# Side-chain replacements in an antibody Fv modelled against UniProt P08169

The target was the protein with UniProt accession P08169, represented by this sequence: LLCGVSDGKQRFDLSALARHSELEQNWEAVDGSQREAEKKHFFINICHRVLQTGQARGCPEDAAVCAVDKNGSKNLGRFISSPTREKGNIQLSYSDGDECGGGQKIITNITLMCKPGDLESAPVLTTSRADGCFYEFEWRTAAACVL

The starting Fv, with its heavy chain (HC) and light chain (LC) each numbered sequentially, was: VH: QVQLVQSGAEVKKPGASVKVSCKAFGYTFDYYYMHWVRQAPGQGLEWVGWILPNKGGTRYAQKFQGRVTMTRDTSISTAYMELSRLRSDDTAVYYCAREPWYSYNFFDSWGQGTMVTVSS VL: DIQMTQSPSSVSASVGDRVTIACQASQYIFNHLNWYQQRPGKAPQLLIYAASSLQSGVPSRFSGSGSGTDFTLTINSLQPEDFATYYCQQAWTIPSTFGGGTKLEIK

A model of the two together, with the target as the first chain:
């Protein structure tokens, strides 16, 4: 598995966003559209499983994205595919998450968009499908810029 | 009023097993981690492990791995901790303690404790 | 495992005194540090979570500070009910670990 992508002329490397040790923190997003008791918190890593620290300590071992709410934690997808180039953006597709009905497993897509000079941004939840089987995040970051 | 009520004291011989219960009142049992923490006489606190009652998932401290089993019965809001192959240094008060589902892993309610004595 | 070193192991103090208890983690734990009070024969009770946040119902004479590896619990104007043992807890990694305790005694 690679943590980057090349389209023949341009090369991209997302490894600056990867979190590998207990001295680092997962990336976080919150679905703030709900009351506090109904909120869903997301822990996200890039090209690596979520670190089982802090509020993510109960996350499934192999999740690359983990959702936490009052009902526990869920695997929203594993890092088992390399990133791809999608029209000037980079897409990470995390698949083979927890079962979500009908024999389906949860998939999460992260679209990373170049924003020069910004490595302090965070992913933002843009889609949470009603059947609970699909999630999308967008992330504007310098890490998504061409090398 | 959140309350955790534990089973009574136990006296065991080395090599035996003990099972301690913790019944929860006043909150939705399924949505809070239940931790077990022990305290040997005159000593400090030692984390044993947790169970999340909703799905029954567990995590144990390495030192207890292979000797401890945590279970629950959600129909009666009760968590259990079973410790096997007891030895004298397992003599301690065993507490259950509740943790909110999204927290800094703090234990905001504790049972009264269950003394387990392992006589040699 | 993260080891928590708590000091002093005991302290004698009078009502009205200010007491400070230190807790040091063997690695960075950010602000994932909690404090508990345990009166003799009783279960521990949460005082402070996330290094400095006061639990509901805890008197304002208790305060916590620190981040990273070095943390303190301060009790201003000690009251008779404050004579107990105090524990810090790191809650950043599994297993969660506690300091050795500080026994606060009258006199």
């Amino acid at each position: 598995l690679l943590c980057g992508v090349s389209d023949g002329k341009q090369r991209f490397d997302l490894s600056a966003l990867a979190r590998h040790s207990e001295l680092e923190q997962n990336w976080e997003a919150v679905d703030g559209s709900q009351r506090e008791a109904e909120k869903k918190h997301f822990f996200i890593n890039i090209c690596h499983r979520v670190l089982q620290t802090g509020q993510a300590r109960g996350c499934p071992e192999d999740a690359a994205v983990c959702a936490v709410d009052k009902n526990g934690s869920k695997n929203l997808g594993r890092f088992i595919s390399s990133p791809t180039r999608e029209k000037g953006n980079i897409q990470l597709s995390y698949s083979d998450g927890d079962e979500c009905g009908g024999g389906q497993k949860i998939i999460t897509n992260i679209t990373l968009m170049c924003k020069p000079g910004d490595l302090e941004s965070a992913p933002v939840l843009t889609t949470s499908r009603a059947d609970g089987c699909f999630y999308e995040f967008e992330w504007r970051t310098a890490a998504a810029c061409v090398l | 009023q959140v309350q955790l009520v534990q089973s009574g004291a136990e006296v065991k011989k080395p090599g035996a097993s003990v099972k301690v219960s913790c019944k929860a009142f006043g909150y939705t049992f399924d949505y809070y981690y239940m931790h077990w923490v022990r305290q040997a006489p005159g000593q400090g606190l030692e984390w044993v492990g947790w169970i999340l009652p909703n799905k029954g998932g567990t995590r144990y401290a390495q030192k207890f791995q292979g000797r401890v089993t945590m279970t629950r019965d959600t129909s009666i809001s009760t968590a259990y901790m079973e410790l096997s192959r007891l030895r004298s240094d397992d003599t301690a008060v065993y507490y259950c303690a509740r943790e909110p589902w999204y927290s800094y892993n703090f234990f905001d309610s504790w049972g009264q404790g269950t003394m387990v004595t392992v006589s040699s | 495992d993260i080891q928590m070193t708590q000091s002093p192991s005991s302290v004698s103090a009078s009502v009205g005194d200010r007491v400070t208890i230190a807790c040091q983690a063997s690695q960075y734990i950010f602000n994932h540090l909690n404090w508990y009070q345990q009166r003799p024969g009783k279960a521990p009770q949460l005082l402070i979570y996330a290094a400095s946040s006061l639990q509901s119902g805890v008197p304002s004479r208790f305060s916590g500070s620190g981040s990273g590896t070095d943390f303190t619990l301060t009790i201003n104007s000690l009251q008779p009910e404050d004579f107990a043992t105090y524990y810090c807890q790191q809650a950043w990694t599994i297993p969660s670990t506690f300091g050795g305790g500080t026994k606060l005694e009258i006199k």

All structures and effects on binding were computed, and none was tested by experiment.

## LC H32E and LC I94E

The first candidate placed glutamate at LC H32, which lay against target G54, and at LC I94, which rested on target R57. With these replacements, predicted affinity fell sharply, and the starting design remained the baseline. No reliable bound arrangement emerged. Burying two carboxylates may have cost more than a nearby arginine could repay, although their effects were not separated.

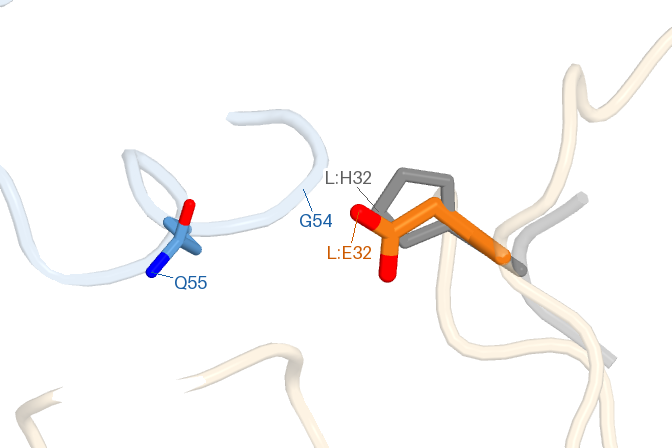
LC H32E beside target G54 and Q55, with the old side chain gray, the new one orange and target residues blue. In every panel, a dashed line is a polar contact in that particular model; the text goes by what most predictions agree on, which may be fewer bonds.

## LC F30N

Asparagine replaced LC F30, whose ring covered target L23, E24 and Q25. Set against the baseline, this candidate was far inferior in predicted binding and was dropped. The model could not place it with confidence, which suggested that a short polar side chain could not make up for the ring's packing.

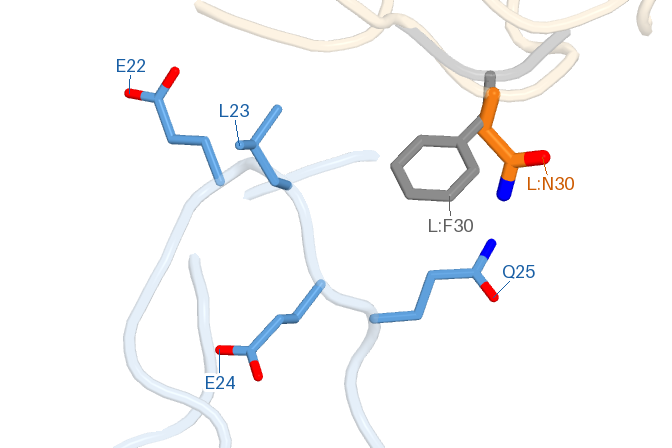
LC F30N beside target E22, L23, E24 and Q25.

## HC N54S

HC N54, which only grazed target N71, became serine. The predicted interaction was essentially unaffected, so the baseline kept asparagine. Serine hydrogen-bonded to the backbone of target K70 and lay against N71, while HC Y31, L52 and K55 gained contacts with the same loop. These additions did not explain the unchanged outcome.

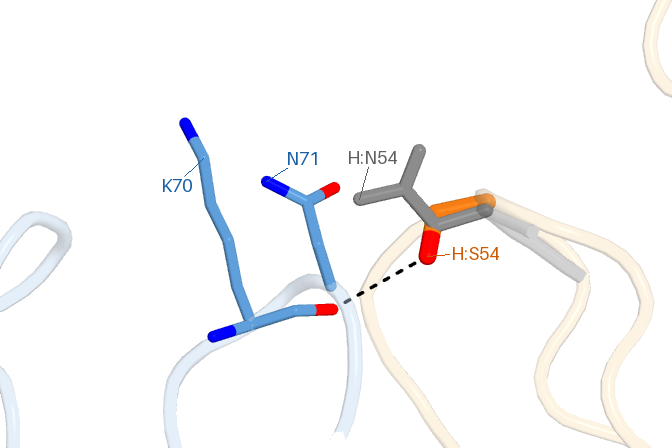
HC N54S near target K70 and N71, with the old binder superimposed on the new pose.

## LC H32Y and LC S96Y

Tyrosines replaced LC H32, which touched target G54, and LC S96, which had no lasting target contact. Once both were in place, the Fv was predicted to bind more tightly, and it became the baseline. LC Y32 covered target G54 and Q55 and hydrogen-bonded to Q55, while LC Y96 hydrogen-bonded to target R57. The longer side chains probably brought hydroxyls within reach of polar partners, but neither could be credited alone.

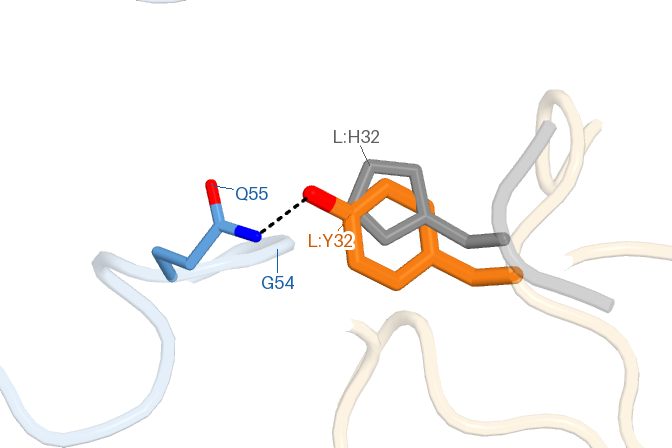
LC H32Y beside target G54 and Q55.

## HC Y102H and LC Y32H

HC Y102 hydrogen-bonded to target E28 and lay against H41, F43 and Q55, while LC Y32 engaged target G54 and Q55. When both became histidine, predicted affinity fell steeply, and the baseline stood. No dependable complex was obtained. Because the starting design had accommodated LC H32, suspicion fell mainly on HC Y102H, whose smaller ring may have covered the target's aromatic patch poorly.

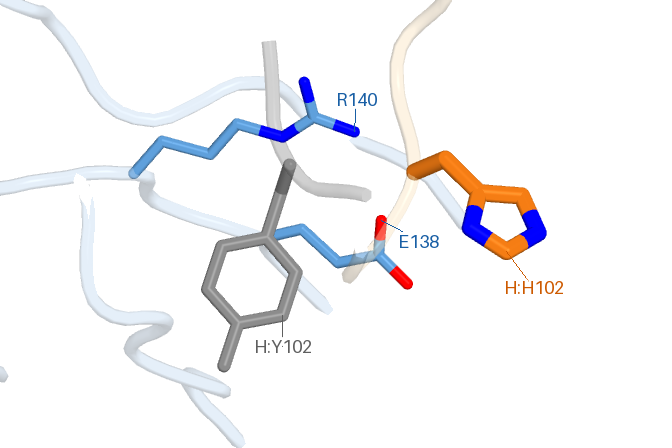
HC Y102H with target E138 and R140, the old binder superimposed on the new pose.

## HC N54Y and LC Y32H

This candidate put tyrosine at HC N54, then hydrogen-bonded to target N71, and histidine at LC Y32, the partner of target G54 and Q55. Its computed binding proved far inferior to that of the baseline, which was retained. Its position on the target was uncertain. A ring may have crowded a site that accepted asparagine and serine, compounding the loss of the LC tyrosine.

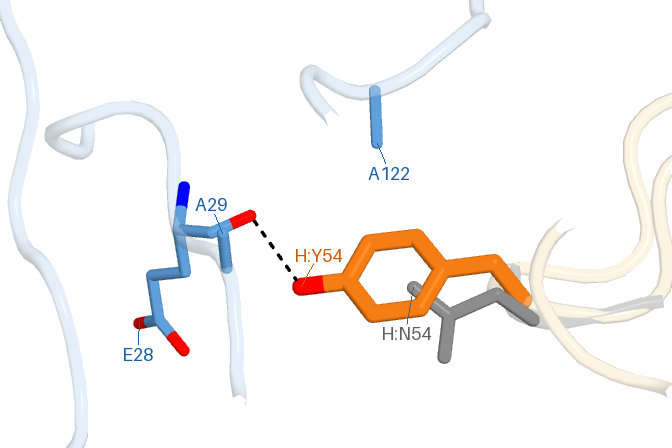
HC N54Y with target E28, A29 and A122, the old binder superimposed on the new pose.

## HC Y33Q and LC W92V

Glutamine replaced HC Y33, which brushed target R57 and G72, and valine replaced LC W92, which lay over target T53 and G54 and shared a backbone hydrogen bond with G54. The modelled interaction suffered severely, and neither replacement was kept. No trustworthy contacts could be assigned. Valine probably could not reproduce the indole's broad packing surface, although losing HC Y33 may also have mattered.

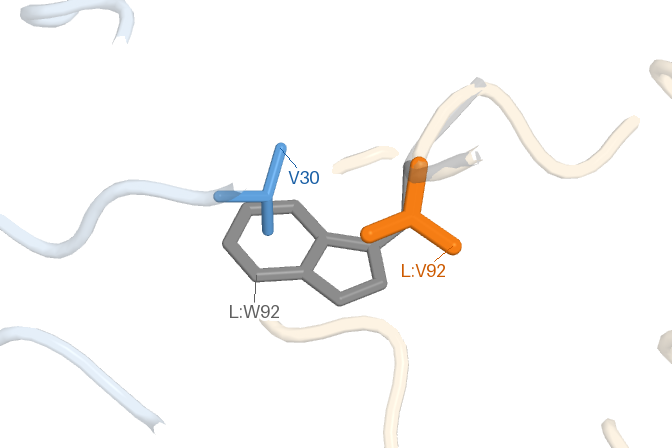
LC W92V with target V30, the old binder superimposed on the new pose.

## LC F30Q and LC T93H

LC F30, against target L23, E24 and Q25, became glutamine, and LC T93, against target T53, became histidine. So modified, the Fv was expected to bind about as before, and the baseline did not change. LC Q30 only skimmed target Q25, as LC H93 did target Q52 and T53. The contrast with LC F30N hinted that a polar residue was tolerable here if long enough, though compensation by histidine remained possible.

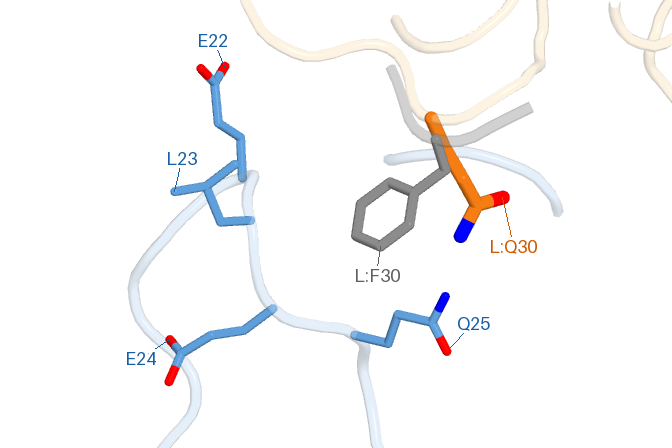
LC F30Q beside target E22, L23, E24 and Q25.

## HC Y31D and LC F30R

Aspartate replaced HC Y31, which leaned on target K70, and arginine replaced LC F30 over target L23, E24 and Q25. Through this pair, predicted affinity rose greatly, establishing a new baseline. HC D31 formed a salt bridge with target K70, and LC R30 lay along target Q25 and hydrogen-bonded to it. Charge complementarity was a plausible reason, with an acid facing lysine and a long basic side chain beside an acidic loop, but the individual contributions were unresolved.

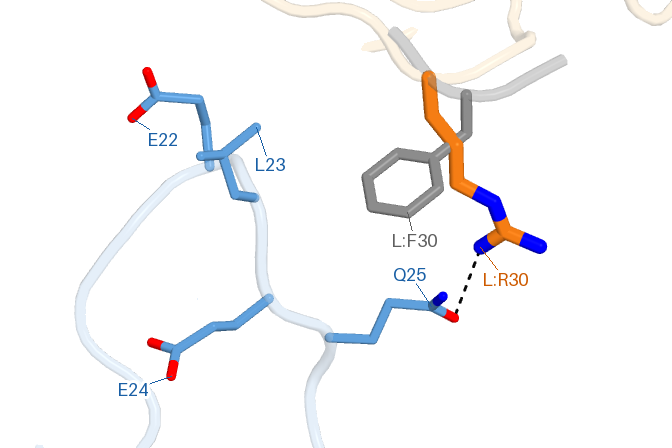
LC F30R beside target E22, L23, E24 and Q25.

## HC W101K and HC N105Q

HC W101, which contacted target H41, D69 and K70, became lysine, and HC N105, hydrogen-bonded to target R57 and the G54 backbone, became glutamine. The predicted interaction suffered heavily, leaving the baseline in place. The model settled on no convincing arrangement. Lysine lacked the indole's flat surface and may have been repelled by target K70, while glutamine may have added to the damage.

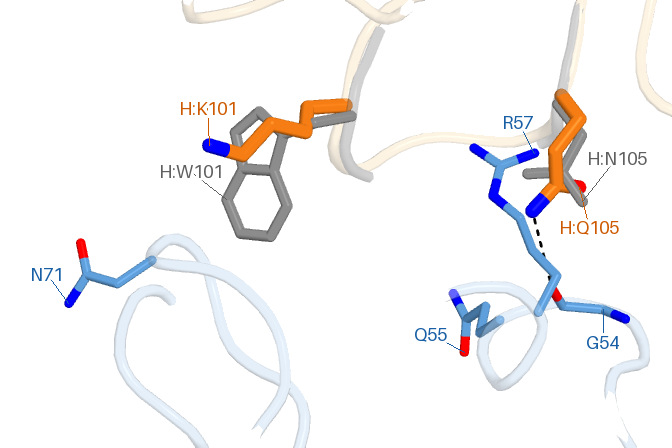
HC W101K and HC N105Q with target G54, Q55, R57 and N71, the old binder superimposed on the new pose.

## LC Y28R and LC Y32Q

Arginine replaced LC Y28, which rested on target E22 and L23, and glutamine replaced LC Y32 at target G54 and Q55. Compared with the baseline, the candidate was far inferior in modelled binding and was set aside. Its contacts could not be established. Losing two rings probably outweighed any attraction between arginine and target E22.

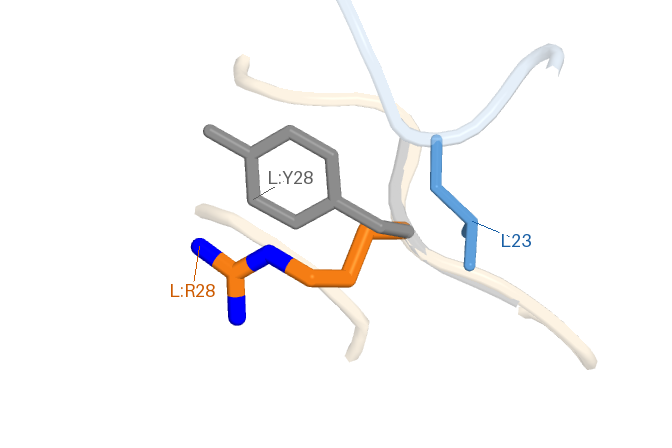
LC Y28R with target L23, the old binder superimposed on the new pose.

## HC N105Q

Glutamine was next introduced alone at HC N105, the hydrogen-bonding partner of target G54 and R57. Once this change was made, the Fv was predicted to bind more loosely, so asparagine stayed. Glutamine kept the bond to the target G54 backbone but exchanged the bond to R57 for one to Q55, and LC Y32 lost its hold on target Q55. The longer side chain apparently competed with a useful neighbour.

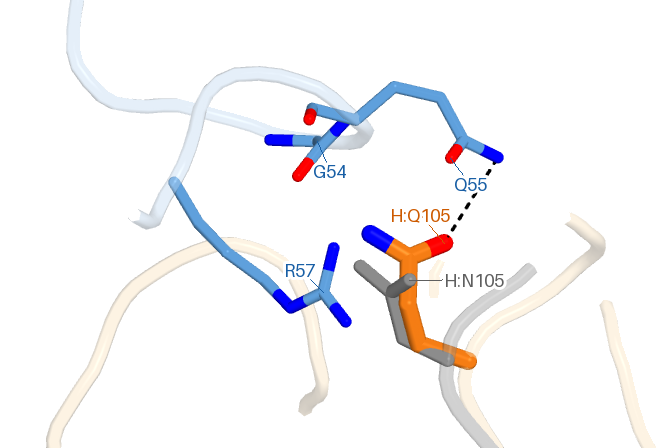
HC N105Q beside target G54, Q55 and R57.

## HC N105G and LC T93K

HC N105, still bonded to target G54 and R57, became glycine, and LC T93, in marginal contact with target Q52, T53 and R57, became lysine. With these replacements, computed affinity rose, and both entered the baseline. LC K93 formed a salt bridge with target E22 and lay against T53. Glycine scarcely reached target R57, but the HC S103 backbone gained a hydrogen bond to that arginine, and LC Y32 gained one to the target Q55 backbone. The gain may have reflected the new charge pair, room for neighbours to settle, or both.

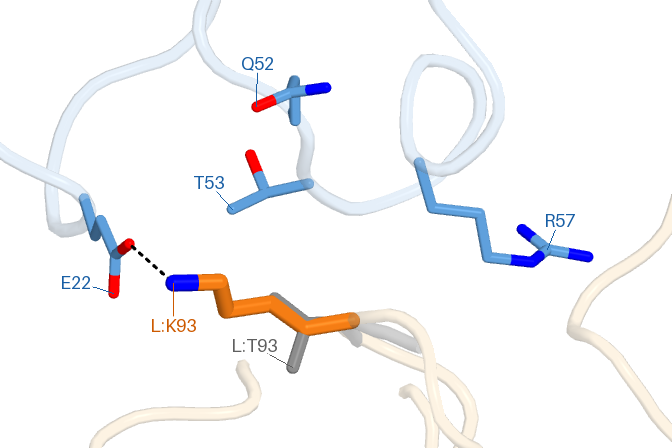
LC T93K beside target E22, Q52, T53 and R57.

## HC D31E and LC I94Y

Glutamate replaced HC D31, salt-bridged to target K70, and tyrosine replaced LC I94, which touched target R57. Measured against the baseline in the model, this candidate was slightly superior in predicted binding and was carried forward. HC E31 lost the salt bridge and only brushed target A37, whereas LC Y94 spanned target R57 and G58 as HC W50 and R59 gave up their packing against that glycine. The broader ring may have narrowly offset these losses, though neither replacement was examined alone.

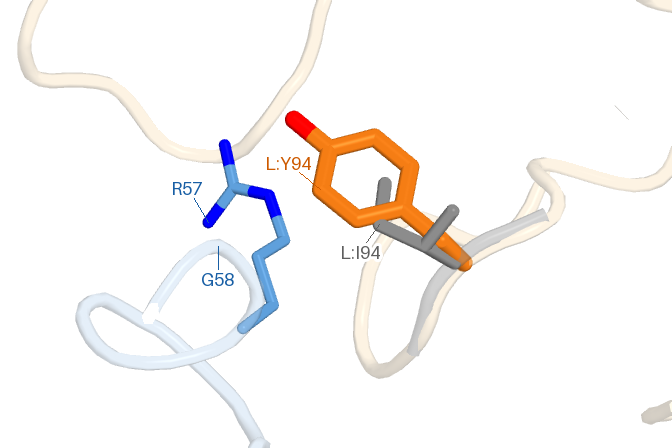
LC I94Y beside target R57 and G58.

## The resulting design and the target's preferences

The best design carried HC Y31E and N105G with LC F30R, H32Y, T93K, I94Y and S96Y, and was predicted to bind far better than the start. Its sequence was: VH: QVQLVQSGAEVKKPGASVKVSCKAFGYTFDEYYMHWVRQAPGQGLEWVGWILPNKGGTRYAQKFQGRVTMTRDTSISTAYMELSRLRSDDTAVYYCAREPWYSYGFFDSWGQGTMVTVSS VL: DIQMTQSPSSVSASVGDRVTIACQASQYIRNYLNWYQQRPGKAPQLLIYAASSLQSGVPSRFSGSGSGTDFTLTINSLQPEDFATYYCQQAWKYPYTFGGGTKLEIK

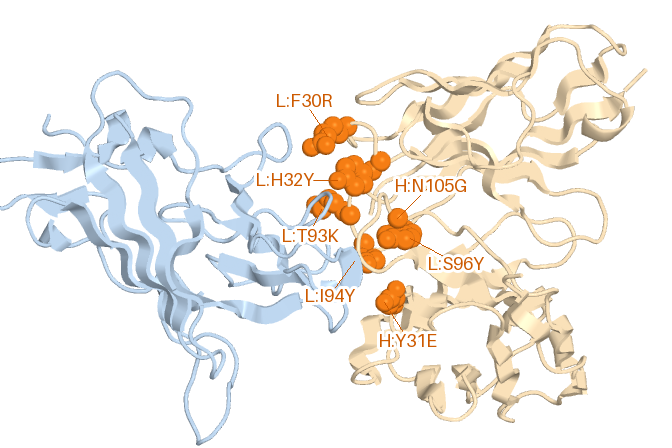
The final complex, with the target pale blue, the Fv pale orange and side chains differing from the start as orange spheres.

The predictions favored an aromatic core. HC W101 covered target A37, H41 and V68 to K70, HC Y102 met target H41, F43 and Q55, and LC Y32 and W92 lined target T53 to Q55. Target R57 was held by a salt bridge from HC E99, by LC Y94 and Y96, and by backbone hydrogen bonds from HC S103 and LC A91.

Around this core, the models favored a long polar residue such as arginine at LC 30, a ring at LC 28, a small hydrogen-bonding residue at HC 54 and little bulk at HC 105. An acid at HC 31 and lysine at LC 93 belonged to favorable pairs, although neither salt bridge persisted in the final model. The predictions disfavored asparagine at LC 30, glutamine at HC 105, paired glutamates at LC 32 and 94, and every combination that replaced HC W101, HC Y102, LC Y32 or LC W92.